# Mutating a nanobody against a MoaD/ThiS family protein

The surface covered by this nanobody (VHH) was a largely hydrophobic face of strands, bordered by loops, a helix and the C-terminal tail, on a MoaD/ThiS family protein from a Planctomycetaceae bacterium. All structures were computed, and each effect on binding came from a calculation rather than an experiment.

Target sequence: MLVVNLGSMSHITVEFFGIPRERAGTSCVQIEATTLGQVVEQLAGQFPEFANHCFDDNEISTHCLVAVNAIHFTRDLNWKLAPGDTVQFLSADVGG

Starting nanobody: EVQLVESGGGLVQAGESLRLSCAASGSIFNIEWMGWYRQPPGKQREGVAAIESDGRTYYAESVKGRFAISKANAKNTVYLQMNSLRPEDTAVYYCKVIAGIGSYWGQGTQVTVSS

Co-folded model of the target and the binder:
């Protein structure tokens, strides 16, 4: 079987830390997405000051780090997300 | 300023265990996330395990069932119990802490697992 319907999106929790949190104005948000790129695109629409800092032409800027499930640091917008995954946006490392 | 002090690395034989610890000190407050990451020889740094302030834990598939992360909040310390070690676990292990607006890495501790 299978279809797959495509209304099928994963519930992803996005968490903001550091300067990303200041610019987003919140500590977390829920997004429906199946790739990191879809998360980036939706956040750019919802949080312009965050996007101005953390994204550069819909790519992740050097001012930010992104982790999936706290352990996979990545800049790959094709990274696939499963239901219940978390995506963390952090300030780039300071001094070390 | 924040300082991370890692300890517990060393040389062991396959099948043995090690326990790593990382204590965060200095002007640290509001720790939100602590984790362990490793860089095997010749490879990029990869995530091993992490724990958020609410106690939720995350593990790489390659270490599930063998490694356990835990923390002692009163000491601002995170631990990694590494059991059933394999040669492919050989790497420099780094602690990472997210606290306040900062993201900090430790200097790393070497773990070498001989066959």
């Amino acid at each position: 079987m299978l279809v797959v319907n495509l209304g099928s999106m994963s519930h992803i929790t996005v968490e903001f830390f550091g300067i990303p949190r200041e610019r987003a104005g919140t500590s977390c948000v829920q997004i429906e997405a199946t790739t990191l790129g879809q998360v980036v695109e939706q956040l750019a629409g919802q949080f312009p000051e965050f996007a101005n800092h953390c994204f550069d032409d819909n790519e992740i800027s050097t001012h930010c780090l992104v982790a999936v499930n706290a352990i996979h640091f990545t800049r790959d917008l094709n990274w696939k997300l499963a239901p219940g995954d978390t995506v963390q946006f952090l300030s780039a490392d300071v001094g070390g | 300023e924040v300082q991370l002090v890692e300890s517990g690395g060393g040389l062991v034989q396959a099948g043995e265990s090690l326990r790593l610890s990382c204590a965060a000190s200095g002007s640290i407050f509001n720790i939100e996330w602590m984790g362990w990451y490793r860089q095997p020889p010749g490879k990029q740094r990869e995530g091993v395990a992490a724990i958020e302030s609410d106690g939720r834990t995350y593990y790489a598939e390659s270490v599930k069932g063998r490694f356990a992360i835990s923390k002692a909040n009163a000491k601002n310390t995170v631990y990694l119990q590494m059991n059933s070690l394999r040669p492919e676990d050989t790497a420099v292990y780094y602690c990472k802490v997210i606290a306040g607006i900062g993201s900090y890495w430790g200097q790393g501790t070497q773990v070498t697992v001989s066959s």

Numbering runs sequentially along each chain and follows no antibody scheme. In the starting model, the binder's Trp33 in CDR1 lay across the target's Ala67, Ala70, Phe73, Gln88 and Leu90. Framework Tyr37 of the binder touched target Ile71 and Phe73 and hydrogen-bonded to the backbone of target Ala70.

Each step mutated the reference, meaning the best design up to that point, and was compared with it.

## 1. Tyrosine 58 to threonine

Predicted affinity fell sharply when tyrosine 58 in CDR2 was changed to threonine. The tyrosine had rested against the target's Asn69 and Ala70, whereas threonine touched Ala70 and Ile71. The binder's Trp33 also lost target Phe73, although its Ser103 gained a hydrogen bond to the backbone of target Ser91. A short, branched side chain probably could not cover this loop as the ring had.

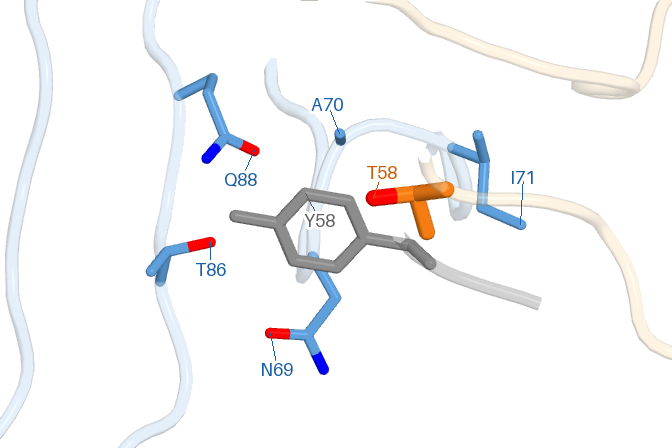
Tyrosine 58 to threonine near target Asn69, Ala70 and Ile71, with the old side chain gray, the new one orange and the target's residues blue. Only one of the repeated predictions is pictured each time, with dashes for its possible hydrogen bonds; the text counts only contacts that most of the models share.

## 2. Serine 103 to aspartate

With serine 103 in CDR3 mutated to aspartate, the nanobody was predicted to bind far more weakly. Serine had hydrogen-bonded to the target's Asp93, while aspartate only leaned on target Ser91. Repulsion between the two carboxylates was a likely cause. The binder's Ile101 reached target Glu22, but its Trp33 came away from target Ala70, Phe73 and Gln88.

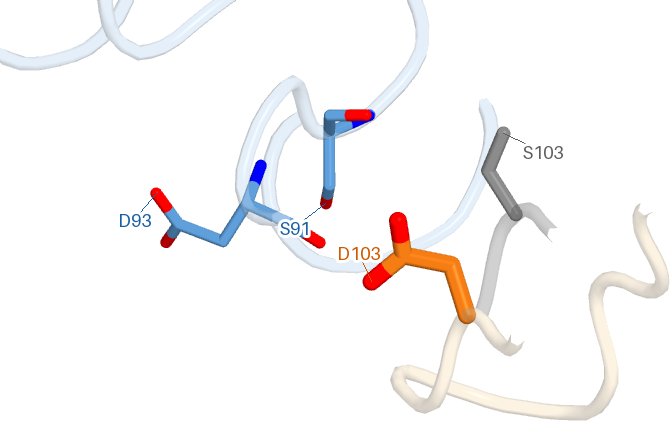
Serine 103 to aspartate, with target Ser91 and Asp93.

## 3. Tyrosine 58 to leucine and glycine 100 to serine

Tyrosine 58 to leucine, paired with glycine 100 to serine in CDR3, brought a large fall in predicted affinity. The variant could not be placed reliably on the target, so its contacts were unknown. In the reference, the tyrosine had covered target Asn69 and Ala70, and the glycine had just grazed target Gly18. Losing the ring was a plausible cause after step 1, but the two mutations were not separated.

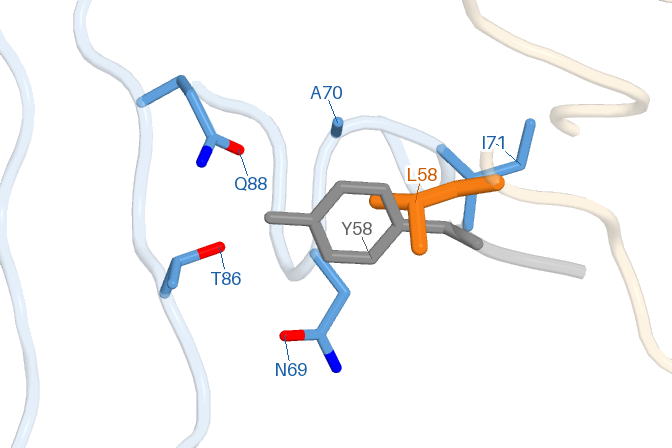
Tyrosine 58 to leucine, with target Asn69, Ala70 and Ile71.

## 4. Lysine 96 to phenylalanine

Changing lysine 96 in CDR3 to phenylalanine raised predicted affinity, and the variant became the reference. Lysine had touched the target's Phe73 and formed a salt bridge with its Asp93. Phenylalanine gave up the bridge, kept Phe73 and added target Leu90.

The binder's Ser103 and Trp105 both lost their hydrogen bonds to target Asp93. Instead, Ser103 bonded to the backbone of target Ser91, and Trp105 met target Phe73. Burying a ring against hydrophobic side chains was apparently worth more than the polar links, which compete with water.

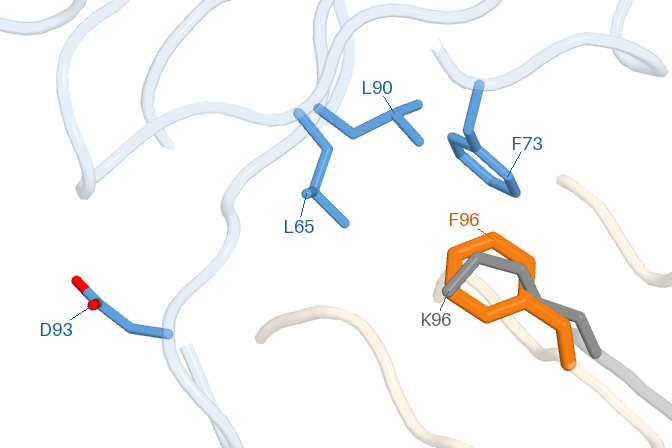
Lysine 96 to phenylalanine among target Leu65, Phe73, Leu90 and Asp93.

## 5. Alanine 50 to leucine

The mutation of alanine 50 in CDR2 to leucine was predicted to weaken binding greatly. In this reference the alanine only brushed the target's Ala70 and Ile71, and leucine pressed against both. Meanwhile, the binder's Phe96 lost target Leu90. The extra bulk may have propped the two surfaces apart, gaining local contact at the expense of the central fit.

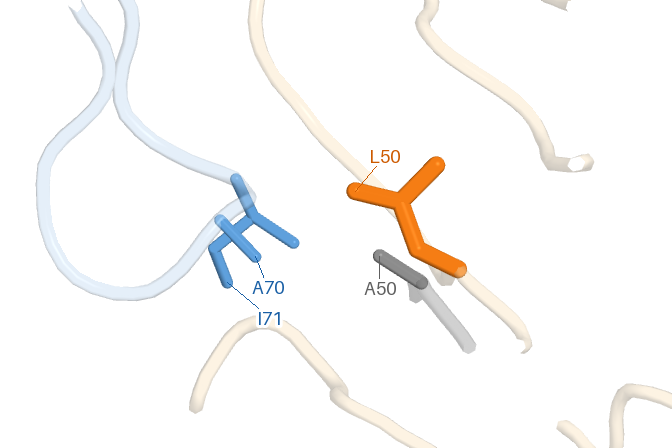
Alanine 50 to leucine, facing target Ala70 and Ile71.

## 6. Glutamate 52 to valine

Predicted affinity was essentially unchanged by glutamate 52 to valine in CDR2, and the reference stayed. The mutation removed a negative charge close to the target's Glu15 and brought valine against target Phe17. The binder's Ile98 lost Phe17, however, while its Ile101 picked up target Ile19. These gains and losses may have cancelled, and relieving the like-charge pair was not enough in this variant.

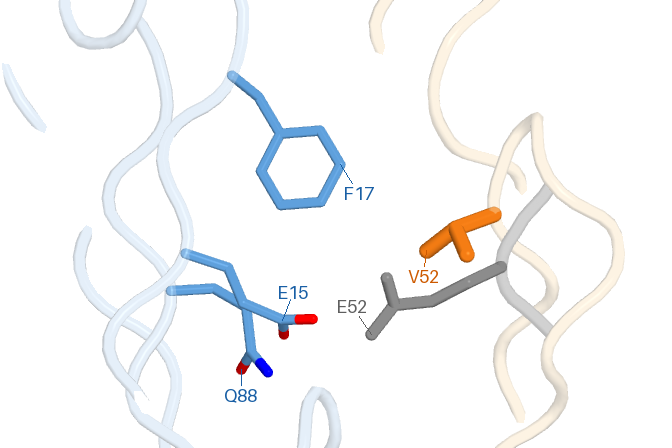
Glutamate 52 to valine, with target Glu15, Phe17 and Gln88.

## 7. Isoleucine 98 to leucine

The variant with isoleucine 98 in CDR3 changed to leucine was predicted to bind more tightly. It became the reference, carrying Phe96 forward as well. Both side chains lay against the target's Phe17 and Leu90, so the contacts did not explain the gain. Leucine branches one carbon farther from the backbone, which may have let it settle better between them.

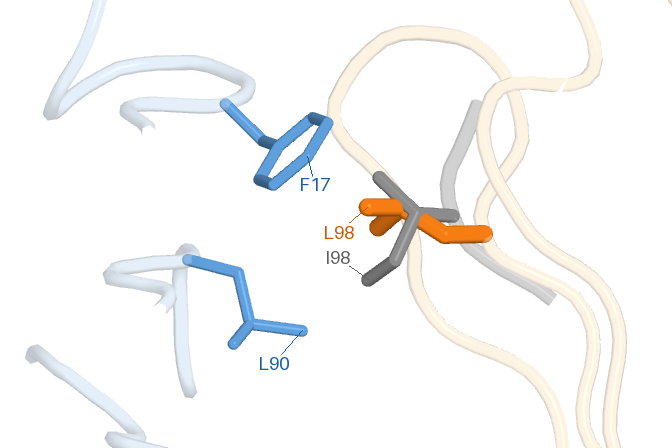
Isoleucine 98 to leucine, beside target Phe17 and Leu90.

## 8. Alanine 50 and leucine 98 to phenylalanine

When alanine 50 and leucine 98 were both mutated to phenylalanine, predicted affinity dropped steeply. No dependable model of the complex emerged. The alanine had sat against target Ala70, and the leucine against target Phe17 and Leu90. Crowding at binder position 50 would agree with step 5, though either ring could have disturbed the fit.

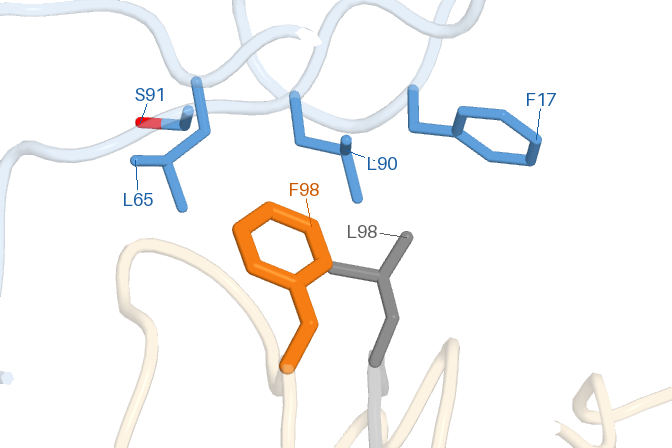
Leucine 98 to phenylalanine, with target Phe17, Leu65, Leu90 and Ser91.

## 9. Glutamate 32 to alanine

Glutamate 32 to alanine, in CDR1, left the nanobody predicted to bind much more weakly. Alanine still touched the target's Phe17, but the glutamate's salt bridge to Arg21 on the target helix was gone. No other contact changed, which pointed to this charge pair as an important anchor.

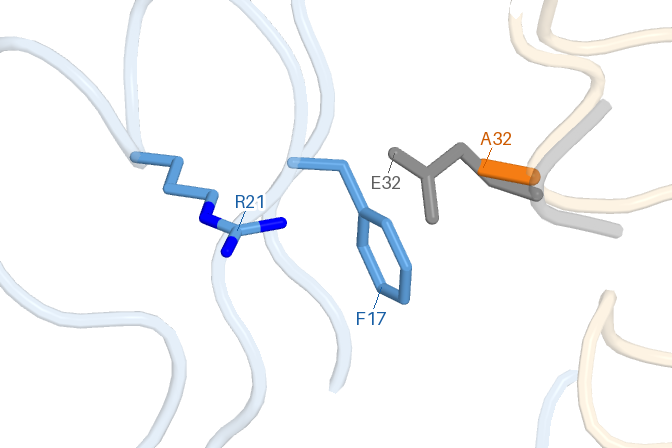
Glutamate 32 to alanine, with target Phe17 and Arg21.

## 10. Tyrosine 58 to proline

Predicted affinity fell with the mutation of tyrosine 58 to proline. Proline touched the target's Ile71 in place of Asn69 and Ala70. The binder's Glu52 came into contact with target Ala70, and its Trp33 lost target Phe17. As with threonine, a compact side chain seemed unable to replace the tyrosine's broad face.

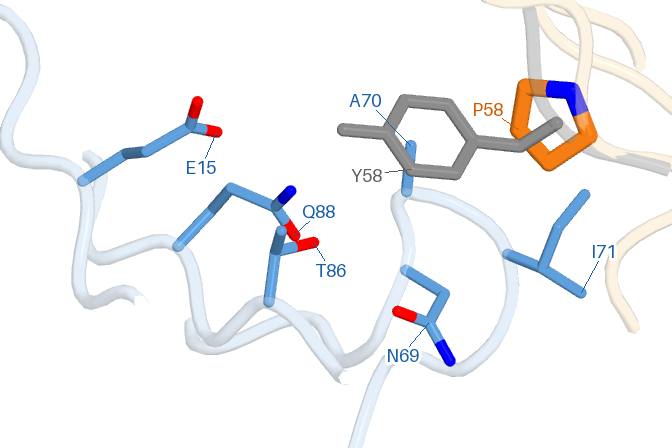
Tyrosine 58 to proline, near target Asn69, Ala70 and Ile71.

## 11. Tyrosine 58 to methionine

Mutating tyrosine 58 to methionine lowered predicted affinity by a wide margin. Methionine also met only the target's Ile71, leaving Asn69 and Ala70. Since a long, flexible, hydrophobic side chain did not suffice, the site probably favored the tyrosine's flat ring, its hydroxyl, or both.

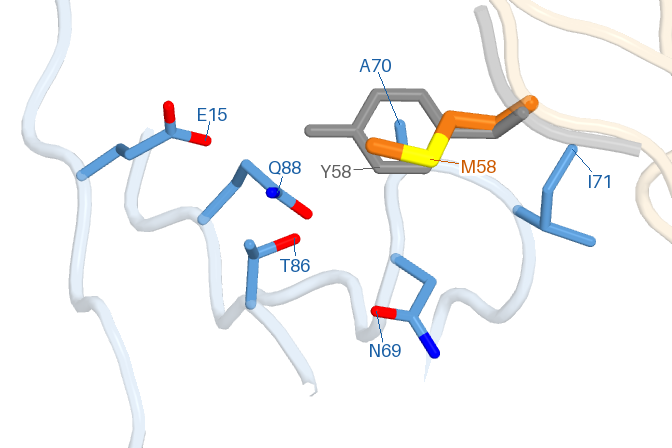
Tyrosine 58 to methionine, near target Asn69, Ala70 and Ile71.

## 12. Alanine 50 to tryptophan and serine 103 to phenylalanine

Far weaker binding was predicted for alanine 50 to tryptophan combined with serine 103 to phenylalanine. The position of this variant on the target was too uncertain to interpret. In the reference, the alanine had touched target Ala70, and the serine had lightly met target Leu65, Leu90 and Ser91. Both mutations put large rings where small residues had been, so crowding at either site was possible.

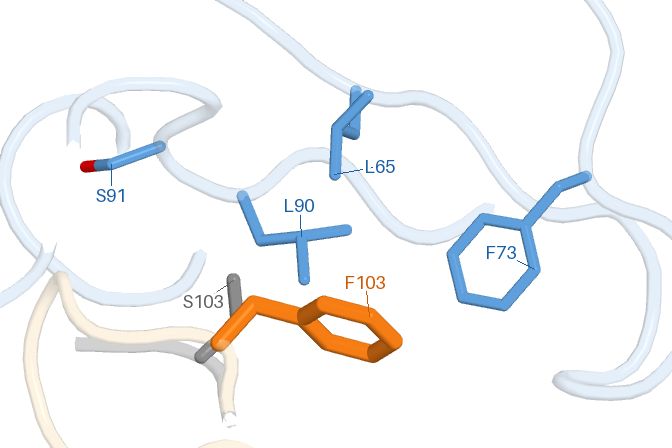
Serine 103 to phenylalanine, laid onto the earlier design's pose, with target Leu65, Phe73, Leu90 and Ser91.

## 13. Glutamate 52 and glycine 102 to methionine

Predicted affinity rose when glutamate 52 and glycine 102 were both changed to methionine. This variant became the reference, retaining Phe96 and Leu98. The binder's Met52 removed the like charge near target Glu15 and lay against target Gln88. In CDR3, where the glycine had made no lasting contact, Met102 reached Asp93 and Val94 in the target's tail. The binder's Ala50 lost its contact with target Ala70.

Long, uncharged side chains can adapt to uneven edges, which may have helped at both sites. Neither mutation was tried alone, and valine in step 6 could not show what methionine contributed, so the gain belonged to the pair.

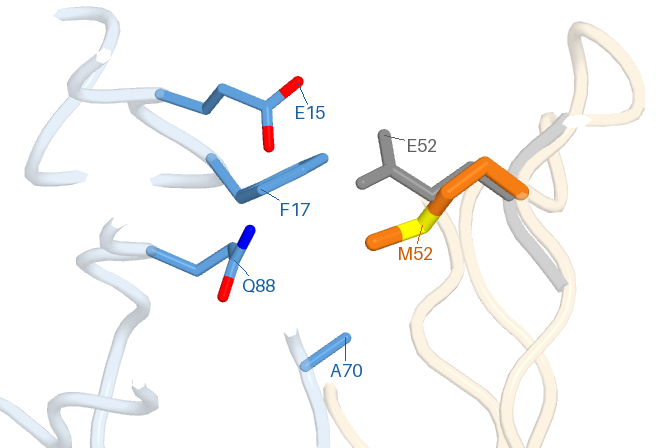
Glutamate 52 to methionine, with target Glu15, Phe17, Ala70 and Gln88.

## 14. Phenylalanine 96 to isoleucine

A large loss of predicted affinity followed the mutation of phenylalanine 96 to isoleucine. The ring had spanned the target's Phe73 and Leu90, whereas isoleucine scarcely reached Phe73. The binder's Ala50 regained target Ala70, but its Trp33 lost target Phe17. Its Tyr58 also lost a contact with target Ile71 and a hydrogen bond to target Thr86, both present in this reference. Hydrophobicity alone seemed insufficient at position 96 without the ring's reach and shape.

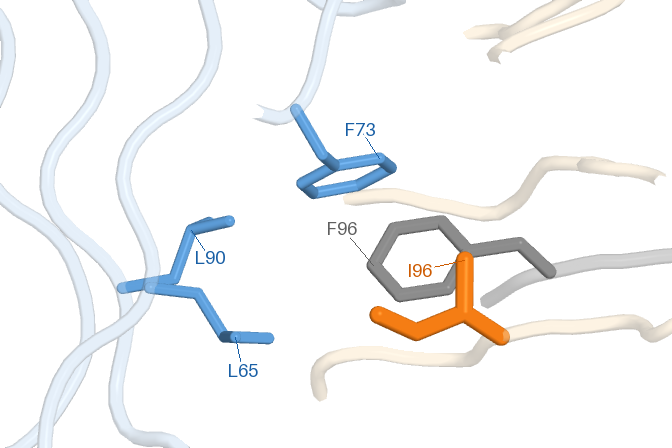
Phenylalanine 96 to isoleucine, with target Leu65, Phe73 and Leu90.

## 15. Phenylalanine 96 to aspartate and isoleucine 101 to proline

The combination of phenylalanine 96 to aspartate and isoleucine 101 to proline was predicted to bind far more weakly. It yielded no trustworthy arrangement of the two proteins. Aspartate put a charge where the ring had met target Phe73 and Leu90, and proline constrained the CDR3 backbone where isoleucine had touched target Gly18. Either could have been harmful, although step 14 suggested that losing the ring was costly in itself.

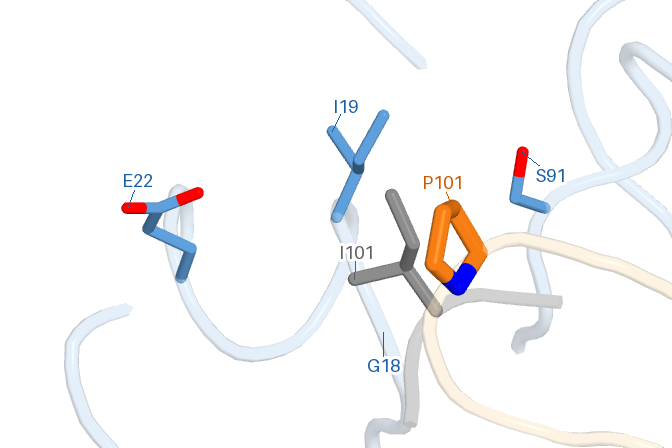
Isoleucine 101 to proline, near target Gly18, Ile19, Glu22 and Ser91.

## 16. Isoleucine 101 to valine

Isoleucine 101 to valine made no appreciable difference to predicted affinity, and the reference was kept. Valine touched the target's Gly18 just as isoleucine had. The extra carbon of isoleucine apparently added little here.

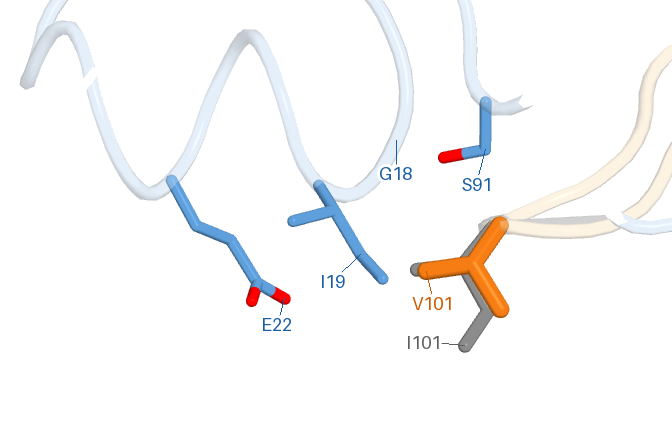
Isoleucine 101 to valine, near target Gly18, Ile19, Glu22 and Ser91.

## 17. Leucine 98 to tryptophan and glycine 100 to tyrosine

Together, leucine 98 to tryptophan and glycine 100 to tyrosine reduced predicted affinity. Tryptophan kept the target's Phe17 and Leu90 and added Ser91, while tyrosine only skimmed target Gly18, as the glycine had. The binder's Ala50 regained target Ala70.

Farther along CDR3, the grip on the tail loosened. The binder's Met102 lost target Asp93, its Ser103 lost a backbone hydrogen bond with target Gly95, and its Tyr104 left Gly95 too. One or both bulky residues may have displaced the loop.

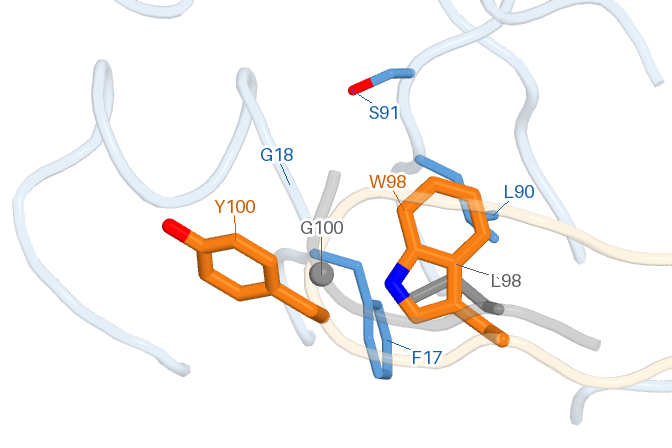
Leucine 98 to tryptophan and glycine 100 to tyrosine, with target Phe17, Gly18, Leu90 and Ser91.

## 18. Arginine 56 and tyrosine 58 to threonine

With arginine 56 and tyrosine 58 in CDR2 both mutated to threonine, the nanobody was predicted to bind more weakly. The arginine had formed a salt bridge with the target's Glu15, and its replacement made no consistent contact. The binder's Thr58 kept target Asn69 and Ile71 but lost Ala70 and the hydrogen bond to target Thr86. Its Ala50 again touched target Ala70. Threonine 58 had already been unfavorable alone in an earlier reference, so the value of the salt bridge remained uncertain.

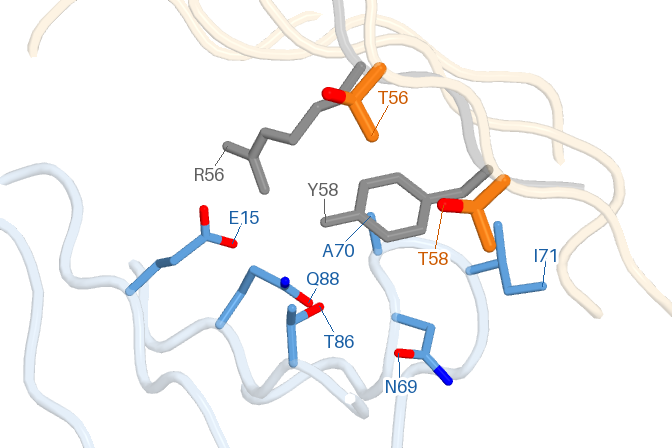
Arginine 56 and tyrosine 58 to threonine, with target Glu15, Asn69, Ala70, Ile71 and Thr86.

## 19. Tyrosine 104 to histidine

Predicted affinity stayed about level after tyrosine 104 in CDR3 was changed to histidine, and the reference remained. The tyrosine had rested on the target's Gly95, while histidine found no stable partner. The binder's Met102 lost target Asp93, and its Ser103 lost the backbone hydrogen bond with target Gly95. These tail contacts therefore seemed to contribute little, and their loss probably did not by itself explain step 17.

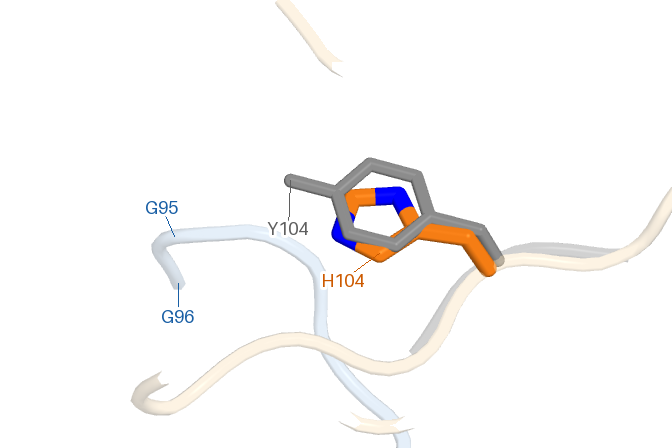
Tyrosine 104 to histidine, with target Gly95 and Gly96.

## The final design

The best design was the variant from step 13. It carried glutamate 52 to methionine, lysine 96 to phenylalanine, isoleucine 98 to leucine and glycine 102 to methionine. It was predicted to bind far more tightly than the starting nanobody, and its interface was modelled with confidence.

Final nanobody: EVQLVESGGGLVQAGESLRLSCAASGSIFNIEWMGWYRQPPGKQREGVAAIMSDGRTYYAESVKGRFAISKANAKNTVYLQMNSLRPEDTAVYYCFVLAGIMSYWGQGTQVTVSS

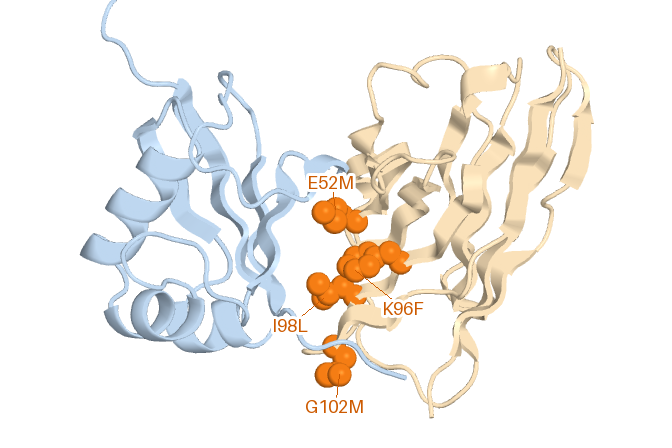
The whole final complex, with the target pale blue, the binder pale orange and the side chains that differ from the start as orange spheres.

## What the predictions favored on this target

The predictions favored close hydrophobic cover of the target's Phe17, Phe73 and Leu90. On the binder, this meant an aromatic ring at position 96 and leucine at 98, alongside Trp33 and Tyr37, which made broad contacts but were never mutated. Around the target's Asn69, Ala70 and Ile71, the predictions preferred tyrosine at binder position 58 and a small residue, alanine, at 50.

At the edges, they favored an acidic residue at binder position 32 to pair with target Arg21. Methionines at binder positions 52 and 102 helped as a pair, and the binder's Arg56 complemented target Glu15, though its contribution was not isolated. Binder positions 101 and 104 tolerated valine and histidine, respectively.

The changes to avoid, by these predictions, were added bulk at binder position 50, loss of the ring at 58 or 96, removal of the charge at 32, and an acidic residue at 103 near target Asp93. Large rings at binder positions 98, 100 and 103 appeared only in unfavorable double mutants, so the evidence against each was less direct.